Changing a minibinder against a Bacillus HTH merR-type domain-containing protein

Target sequence, possibly one domain of the protein: MDSYKLTKSDVIKIFNTTKETLRFYEEKGLVQPKVGKNNYRLYGNEDLQRISQIFFCKDMGFSIEEIDLVINKRNIINNMNTRI

Starting binder sequence: MSRRLIKLLATLHRLARELAKDGDLSEVIRFARNFYRQHMPDYFDKDDWEEVLDILEEIVEARQ

Modelled complex:
């Protein structure tokens, strides 16, 4: 099962975004791609799925904090959200 | 291969953005769920995506 690798440029094109936005998400810990030679980001299958989920939420109008909850803290949301 | 994935994801996100402008976020979630059920790359975790969409649906319903 081969990993699929994308560059930062590929991601920017796919999601109609910017380098600054991706850096922000990386700094917040929402996405952690492998860093190759010359600080070159490589986005594998898991990274691409996560990024897809992040931008889907962003396009729906969710805040960075809401996105982090849905993507990284799901088990907390599931336990709390059953009452609302 | 990568061009197919790029086109697939770009199409999904473009259409989701267009649907979200109408404000019916439940419809956006239904669109994405159906889209991934039909077109998800084999190396994506389908159960993970379904869980994300379920949570988003609950949040959207709570806002209503």
């Amino acid at each position: 099962m081969d990993s699929y690798k994308l560059t930062k440029s590929d991601v920017i094109k796919i999601f109609n975004t910017t380098k600054e936005t991706l850096r922000f998400y990386e700094e917040k810990g929402l996405v952690q791609p492998k860093v190759g030679k010359n600080n070159y980001r490589l986005y594998g299958n898991e990274d691409l799925q996560r990024i897809s989920q992040i931008f889907f939420c962003k396009d729906m109008g969710f805040s960075i904090e809401e996105i982090d909850l849905v993507i990284n803290k799901r088990n907390i949301i599931n336990n709390m959200n059953t009452r609302i | 291969m990568s061009r197919r994935l790029i086109k697939l994801l770009a199409t999904l996100h473009r259409l989701a953005r267009e649907l979200a402008k109408d404000g019916d976020l439940s419809e956006v979630i239904r669109f994405a769920r159906n889209f991934y059920r039909q077109h998800m790359p084999d190396y994506f975790d389908k159960d993970d995506w379904e869980e994300v969409l379920d949570i988003l649906e609950e949040i959207v319903e709570a806002r209503q």

Every structure and every verdict on binding here comes from computation, not from experiment.

1. Is predicted binding better after M1P/D45N/R63K, or not? Result: It is far worse than for the starting design, which remains the reference, meaning the best design so far. In the reference, binder Asp45 makes a backbone hydrogen bond to target Gln49, while binder Arg63 lies against target Phe62 and forms a salt bridge with Glu66. Binder Met1 has no lasting contact. The variant cannot be placed reliably on the target, so its contacts are unknown.

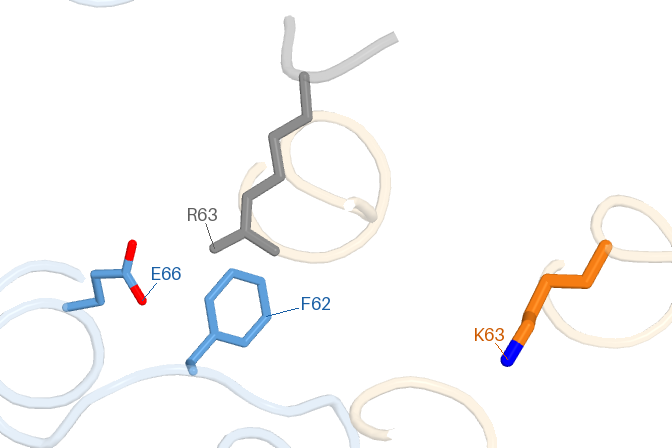
R63K is overlaid on the reference pose beside target Phe62 and Glu66, with the old side chain gray, the new one orange and target residues blue. These views use one predicted model apiece and draw its polar contacts as dashes; the discussion ignores those that don't recur across predictions.

2. Does the M1P/D45N/E58A variant hold onto the target as well as the reference? Result: No, it is predicted to hold on far less well, and no reliable complex emerges. Binder Glu58, in helix 3, has no stable target partner to lose. Suspicion falls on the loop changes shared with variant 1, M1P and D45N, although neither is tested alone.

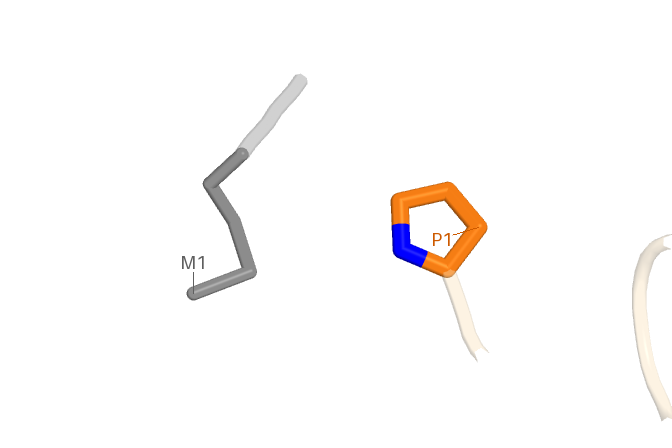
M1P is overlaid on the reference pose, with no target residue near enough to draw.

3. Put plainly, does L25I/F44W/R63L help or harm binding? Result: It harms predicted binding greatly. In the reference, binder Leu25 in helix 2 touches target Met60, and binder loop residue Phe44 rests on target Leu48 and Gln49. Leucine cannot replace binder Arg63 in its salt bridge to target Glu66, which may matter, but the variant's placement is too uncertain to tell.

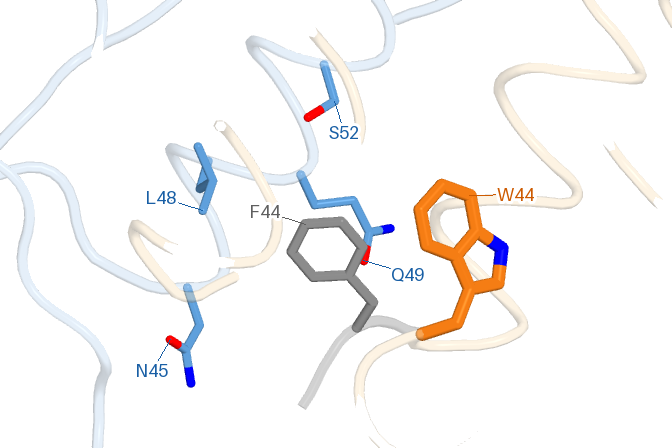
F44W is overlaid on the reference pose near target Asn45, Leu48, Gln49 and Ser52.

4. Is L25Y/D45L/V52Y worth synthesizing for tighter binding? Result: Probably not; predicted binding is about the same. Binder Tyr25 still meets target Met60, while binder Leu45 only grazes target Gln49. In helix 3, binder Val52 touches target Arg74, whereas the larger Tyr52 reaches target Phe56, Cys57, Val70 and Ile71 and hydrogen-bonds to the Gln53 backbone. Losses elsewhere, including binder Leu5's contacts with target Tyr4 and Leu48, may offset this.

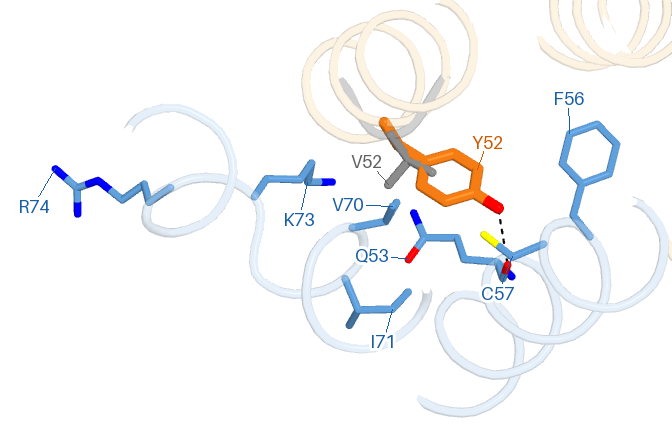
V52Y is shown with target Gln53, Phe56, Cys57, Val70, Ile71 and Arg74.

5. Is H13I/D45N/V52D harmful or helpful? Result: Very harmful, according to the prediction. In helix 1, binder Ile13 keeps histidine's contacts with target Phe15, Ser52 and Phe55 but loses Phe56. Binder Asn45 retains the backbone bond to target Gln49. Binder Asp52 leaves target Arg74 to bond with Gln53 and Lys73, yet also brings a charge against nonpolar Val70. That mismatch and the lost aromatic contact are both possible costs.

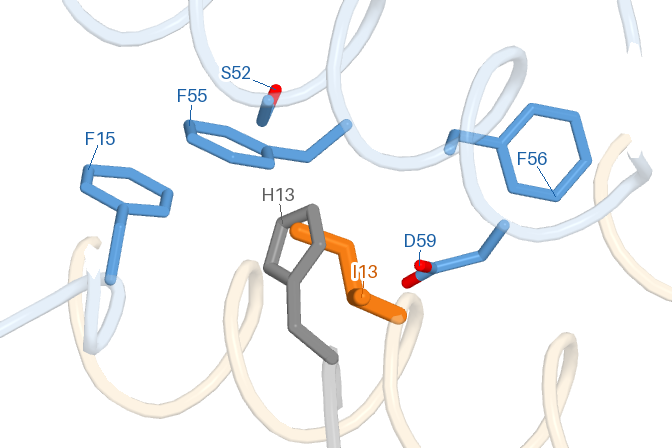
H13I is shown with target Phe15, Ser52, Phe55, Phe56 and Asp59.

6. What is the predicted effect of S26D/H39Y/D48E on binding? Result: Negligible. Binder positions 26 and 39, in helix 2, have no lasting target contact before or after. In helix 3, binder Asp48 hydrogen-bonds to target Gln49 and Gln53 and pairs with Arg74, while the longer Glu48 pairs with target Lys73 instead. One set of polar contacts seems about as useful as the other.

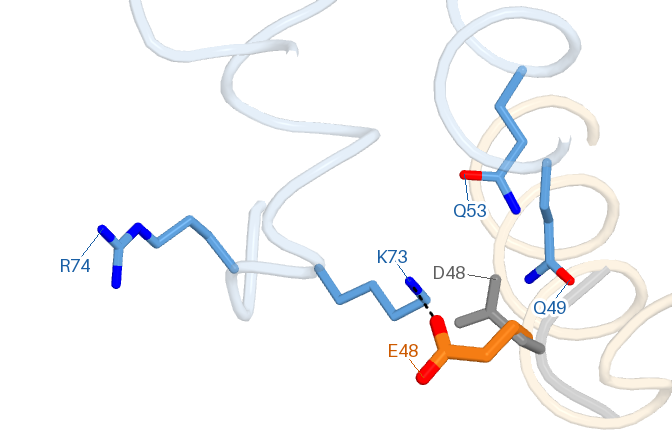
D48E is shown with target Gln49, Gln53, Lys73 and Arg74.

7. Is binding better after H13K/L56V/R63K, or not? Result: It is predicted to be far worse, with no dependable bound arrangement. Binder His13 normally sits among target Phe15, Phe55 and Phe56, where a charged lysine may fit poorly. Valine shortens binder Leu56, a helix 3 residue touching target Phe56, Cys57, Phe62 and Val70, and binder Arg63 is replaced again. The effects cannot be separated.

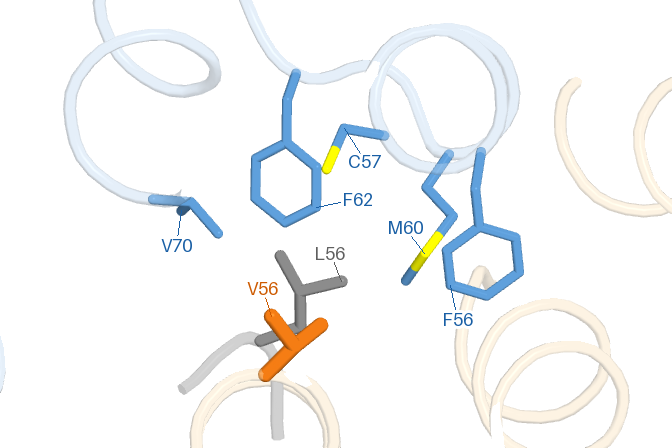
L56V is overlaid on the reference pose among target Phe56, Cys57, Met60, Phe62 and Val70.

8. Does A32V/F44E/I55T hold onto the target as well as the reference? Result: No, its modelled hold is weaker. Binder Val32, in helix 2, keeps alanine's contact with target Phe56. Binder Glu44 gives up phenylalanine's packing against target Leu48 and Gln49, and binder Thr55, in helix 3, keeps target Val70 but loses Arg74 and Ile77. Replacing hydrophobic surface with polar groups plausibly explains the decline.

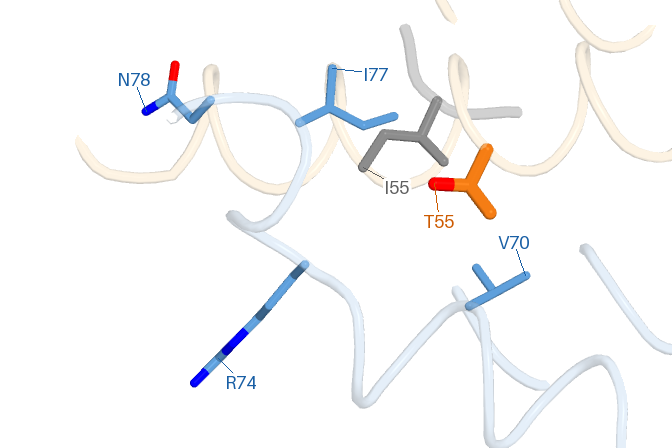
I55T is shown with target Val70, Arg74, Ile77 and Asn78.

9. Put plainly, does D48G/I55A/E58A help or harm predicted binding? Result: Neither, really. Binder Gly48 loses aspartate's bonds to target Gln49, Gln53 and Arg74. Binder Ala55 still touches target Val70 and Ile77 and adds a backbone hydrogen bond to Asn78, while binder Ala58 only brushes the target. The Asp48 side chain therefore looks dispensable, at least in this combination.

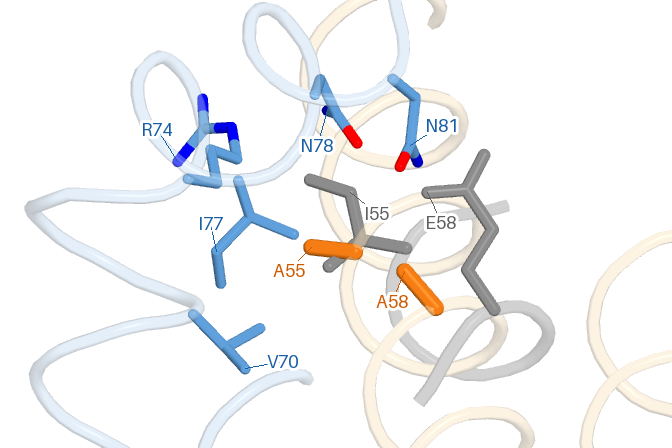
I55A/E58A is shown with target Val70, Arg74, Ile77, Asn78 and Asn81.

10. Is I6E/L9I/L56Y worth synthesizing for tighter binding? Result: No, it is expected to bind worse. In helix 1, binder Glu6 keeps isoleucine's contact with target Ile14 but sets a charge beside it, and binder Ile9 trades target Leu48 for Phe15. Binder Tyr56 gains target Met60 while losing Cys57 and Val70. Either the charge or the bulky ring could be unwelcome on these nonpolar surfaces.

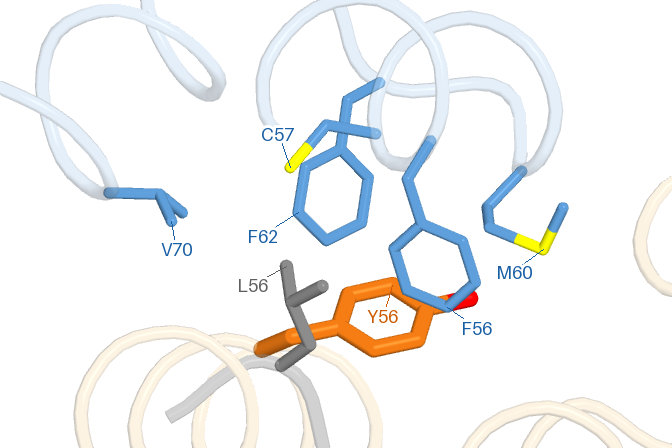
L56Y is shown with target Phe56, Cys57, Met60, Phe62 and Val70.

11. Is A16L/F44W/E51M harmful or helpful? Result: Neither, apparently; computed binding is about level. Binder Leu16, in helix 1, touches target Phe56 as alanine does. Binder Trp44 keeps target Leu48 and Gln49, adds Ser52 and hydrogen-bonds to the Asn45 backbone. Binder Met51, in helix 3, exchanges glutamate's bonds to target Arg74 and Asn78 for packing against Lys73. Tryptophan can evidently fit, so F44W alone is unlikely to explain variant 3.

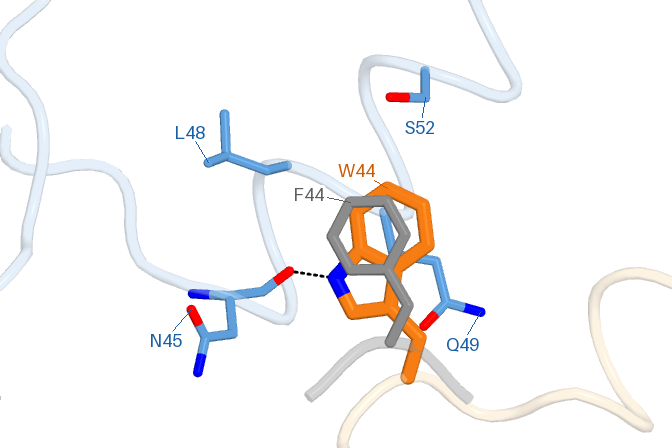
F44W is shown with target Asn45, Leu48, Gln49 and Ser52.

12. What is the predicted effect of A10K/W49Q/E51Q on binding? Result: Improvement, and this variant becomes the reference. Binder Lys10, in helix 1, lies against target Ile14, which alanine scarcely reaches. In helix 3, binder Trp49 presses against target Gln49, Ser52, Gln53 and Phe56, whereas its glutamine replacement hydrogen-bonds to target Gln49 and Gln53. Binder Gln51 lets go of target Arg74 and Asn78. Pairing amide with amide may suit this polar patch, though no single change can take the credit.

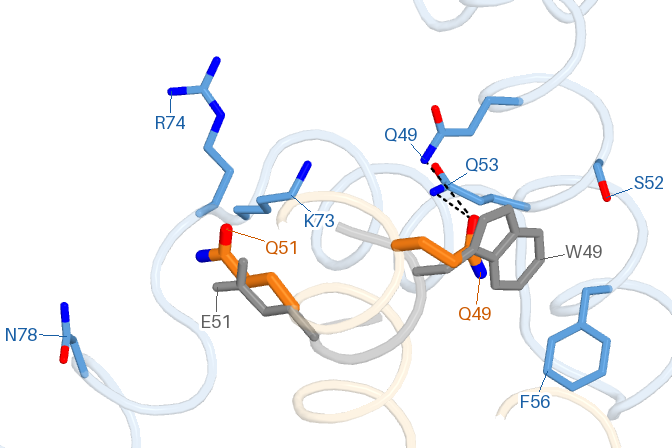
W49Q/E51Q is shown with target Gln49, Ser52, Gln53, Phe56, Lys73, Arg74 and Asn78.

13. Is binding better after L5Y/L9F/F44L, or not? Result: It is predicted to be far worse. In the new reference, binder Leu5 skims target Asn45 and Leu48, binder Leu9 touches target Ile14, and binder Phe44 covers target Leu48 and Gln49. Added rings may crowd helix 1 while the loop loses a useful one, but there is no trustworthy complex to confirm this.

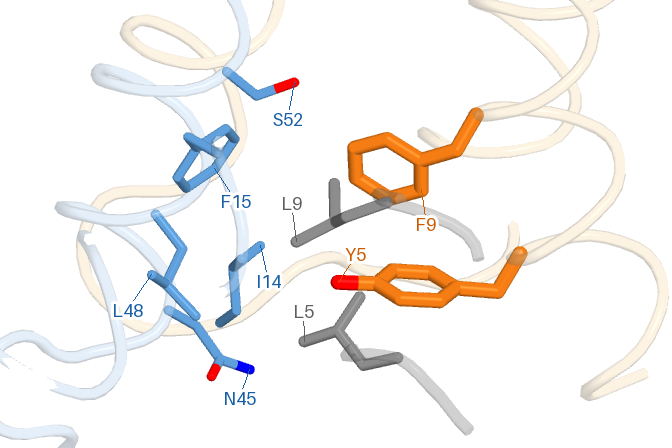
L5Y/L9F is overlaid on the reference pose near target Ile14, Phe15, Asn45, Leu48 and Ser52.

14. Does L56K/A62L/R63M hold onto the target as well as the reference? Result: No, its predicted hold is far weaker and its position uncertain. Binder Lys56 would put a charge where leucine meets target Phe56, Cys57, Phe62 and Val70, and binder Met63 cannot form a salt bridge with target Glu66. Both seem likelier causes than replacing binder Ala62, which has no consistent target contact.

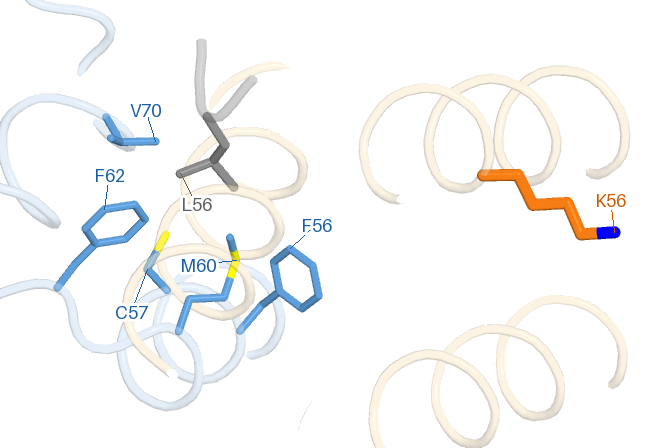
L56K is overlaid on the reference pose among target Phe56, Cys57, Met60, Phe62 and Val70.

15. Put plainly, does L9T/I55L/L56V help or harm predicted binding? Result: It helps, and all three changes pass into the reference. Binder Thr9 touches target Phe15 instead of Ile14, and binder Leu55 extends from target Val70 to Lys73 and Ile76. Binder Val56 keeps target Phe62 and Val70, exchanging Phe56 and Cys57 for Met60. Nearby, binder Ile59 and Val60 gain contacts with target Glu66 and Phe62 respectively, suggesting that helix 3 settles more snugly. L56V alone now seems an unlikely cause of variant 7's decline.

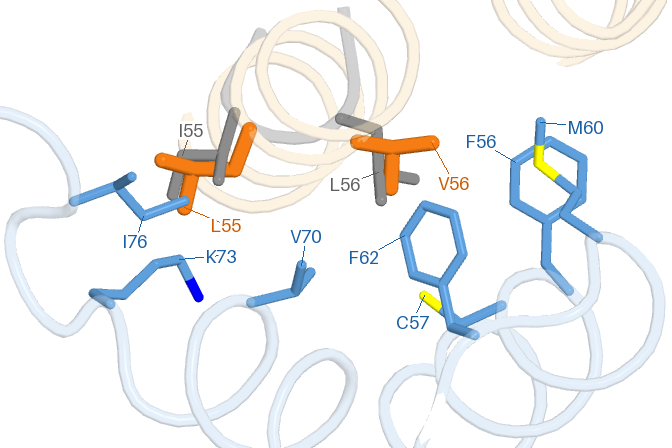
I55L/L56V is shown with target Phe56, Cys57, Met60, Phe62, Val70, Lys73 and Ile76.

16. Is M1P/L53Y/V56A worth synthesizing for tighter binding? Result: Yes, likely so; predicted binding improves, and this becomes the reference. Binder Met1 has by now come to rest on the target. Proline keeps its packing against target Leu6, Gly44, Asn45 and Leu48 but loses backbone bonds with Asp2 and Tyr4. Binder Tyr53, in helix 3, meets target Phe56 as leucine does, and binder Ala56 retains only target Phe62. Binder Ile29 gains target Phe56, while binder His13 loses target Ser52 and Phe56. These mixed shifts do not clearly explain the gain.

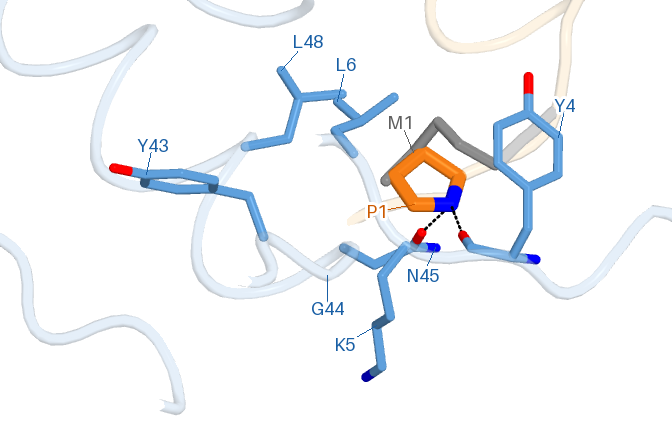
M1P is shown with target Tyr4, Leu6, Gly44, Asn45 and Leu48.

17. Is H13K/Q49W/R63K harmful or helpful? Result: Very harmful in the prediction, which finds no convincing complex. Lysine replaces binder His13 beside target Phe15, and restoring tryptophan removes the binder amide that bonds to target Gln49 and Gln53. Binder Arg63 now hydrogen-bonds to the target Gly61 backbone as well as engaging Phe62 and Glu66. Lysine keeps the charge but may not reproduce the reach of arginine's broad, flat tip.

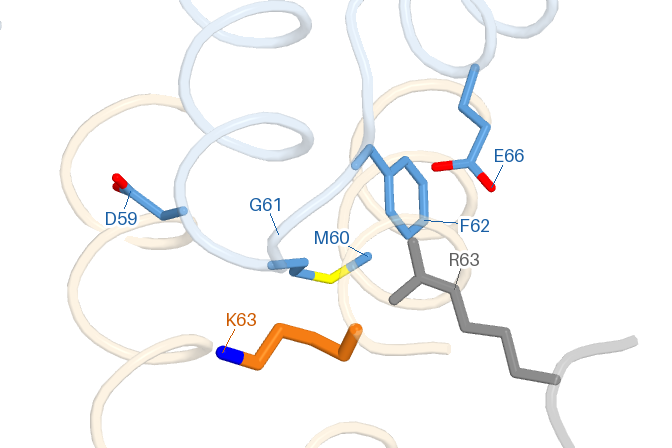
R63K is overlaid on the reference pose near target Asp59, Met60, Gly61, Phe62 and Glu66.

18. What is the predicted effect of V52L/I59V/R63L on binding? Result: Decline. The drop is large, and the reference stands. Binder Val52, which touches target Gln53 and Val70, is enlarged, and binder Ile59, against target Phe62 and Glu66, is shortened. Binder Leu63 cannot make arginine's polar bonds to target Gly61 and Glu66. That loss is a recurring suspect, although the variant has no reliable placement to inspect.

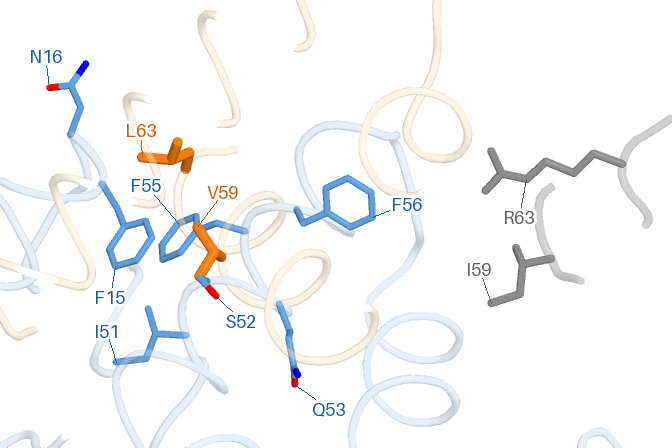
I59V/R63L is overlaid on the reference pose, with target Phe15, Asn16, Ile51, Ser52, Gln53, Phe55 and Phe56 drawn.

The best design overall is variant 16, which carries M1P/L9T/A10K/W49Q/E51Q/L53Y/I55L/L56A. It is predicted to bind far better than the starting design, and its interface is modelled with confidence.

Final binder sequence: PSRRLIKLTKTLHRLARELAKDGDLSEVIRFARNFYRQHMPDYFDKDDQEQVYDLAEEIVEARQ

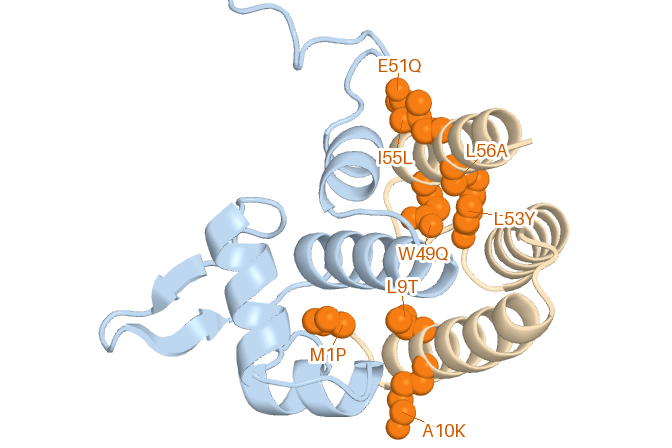
The final complex shows the target in pale blue and the binder in pale orange, with side chains that differ from the start as orange spheres.

The predictions favor a binder that covers target Phe56, Met60, Phe62 and Val70 with largely nonpolar side chains. Binder Ala16, Leu25, Val28, Ile29, Ala32 and Tyr53 cover the first two, and binder Val52, Leu55, Ala56, Ile59 and Val60 cover the others. Small valine and alanine at binder position 56 each feature in an improvement. A second patch, target Leu6, Ile14, Phe15 and Leu48, takes binder Pro1, Leu5, Ile6, Thr9, Lys10 and His13, with an aromatic ring apparently preferred at binder position 44.

Around this core, the predictions favor matched polar partners: binder Gln49 with target Gln49 and Gln53, binder Arg17 with target Asp59, and binder Arg63 with target Gly61 and Glu66. Every variant that replaces binder Arg63 or His13, or carries D45N, is predicted to bind far worse. The predictions also discourage charges at binder positions 6, 44, 52 and 56, and bulky rings at 5, 9 and 56. Because changes always come in groups, each of these preferences is an inference.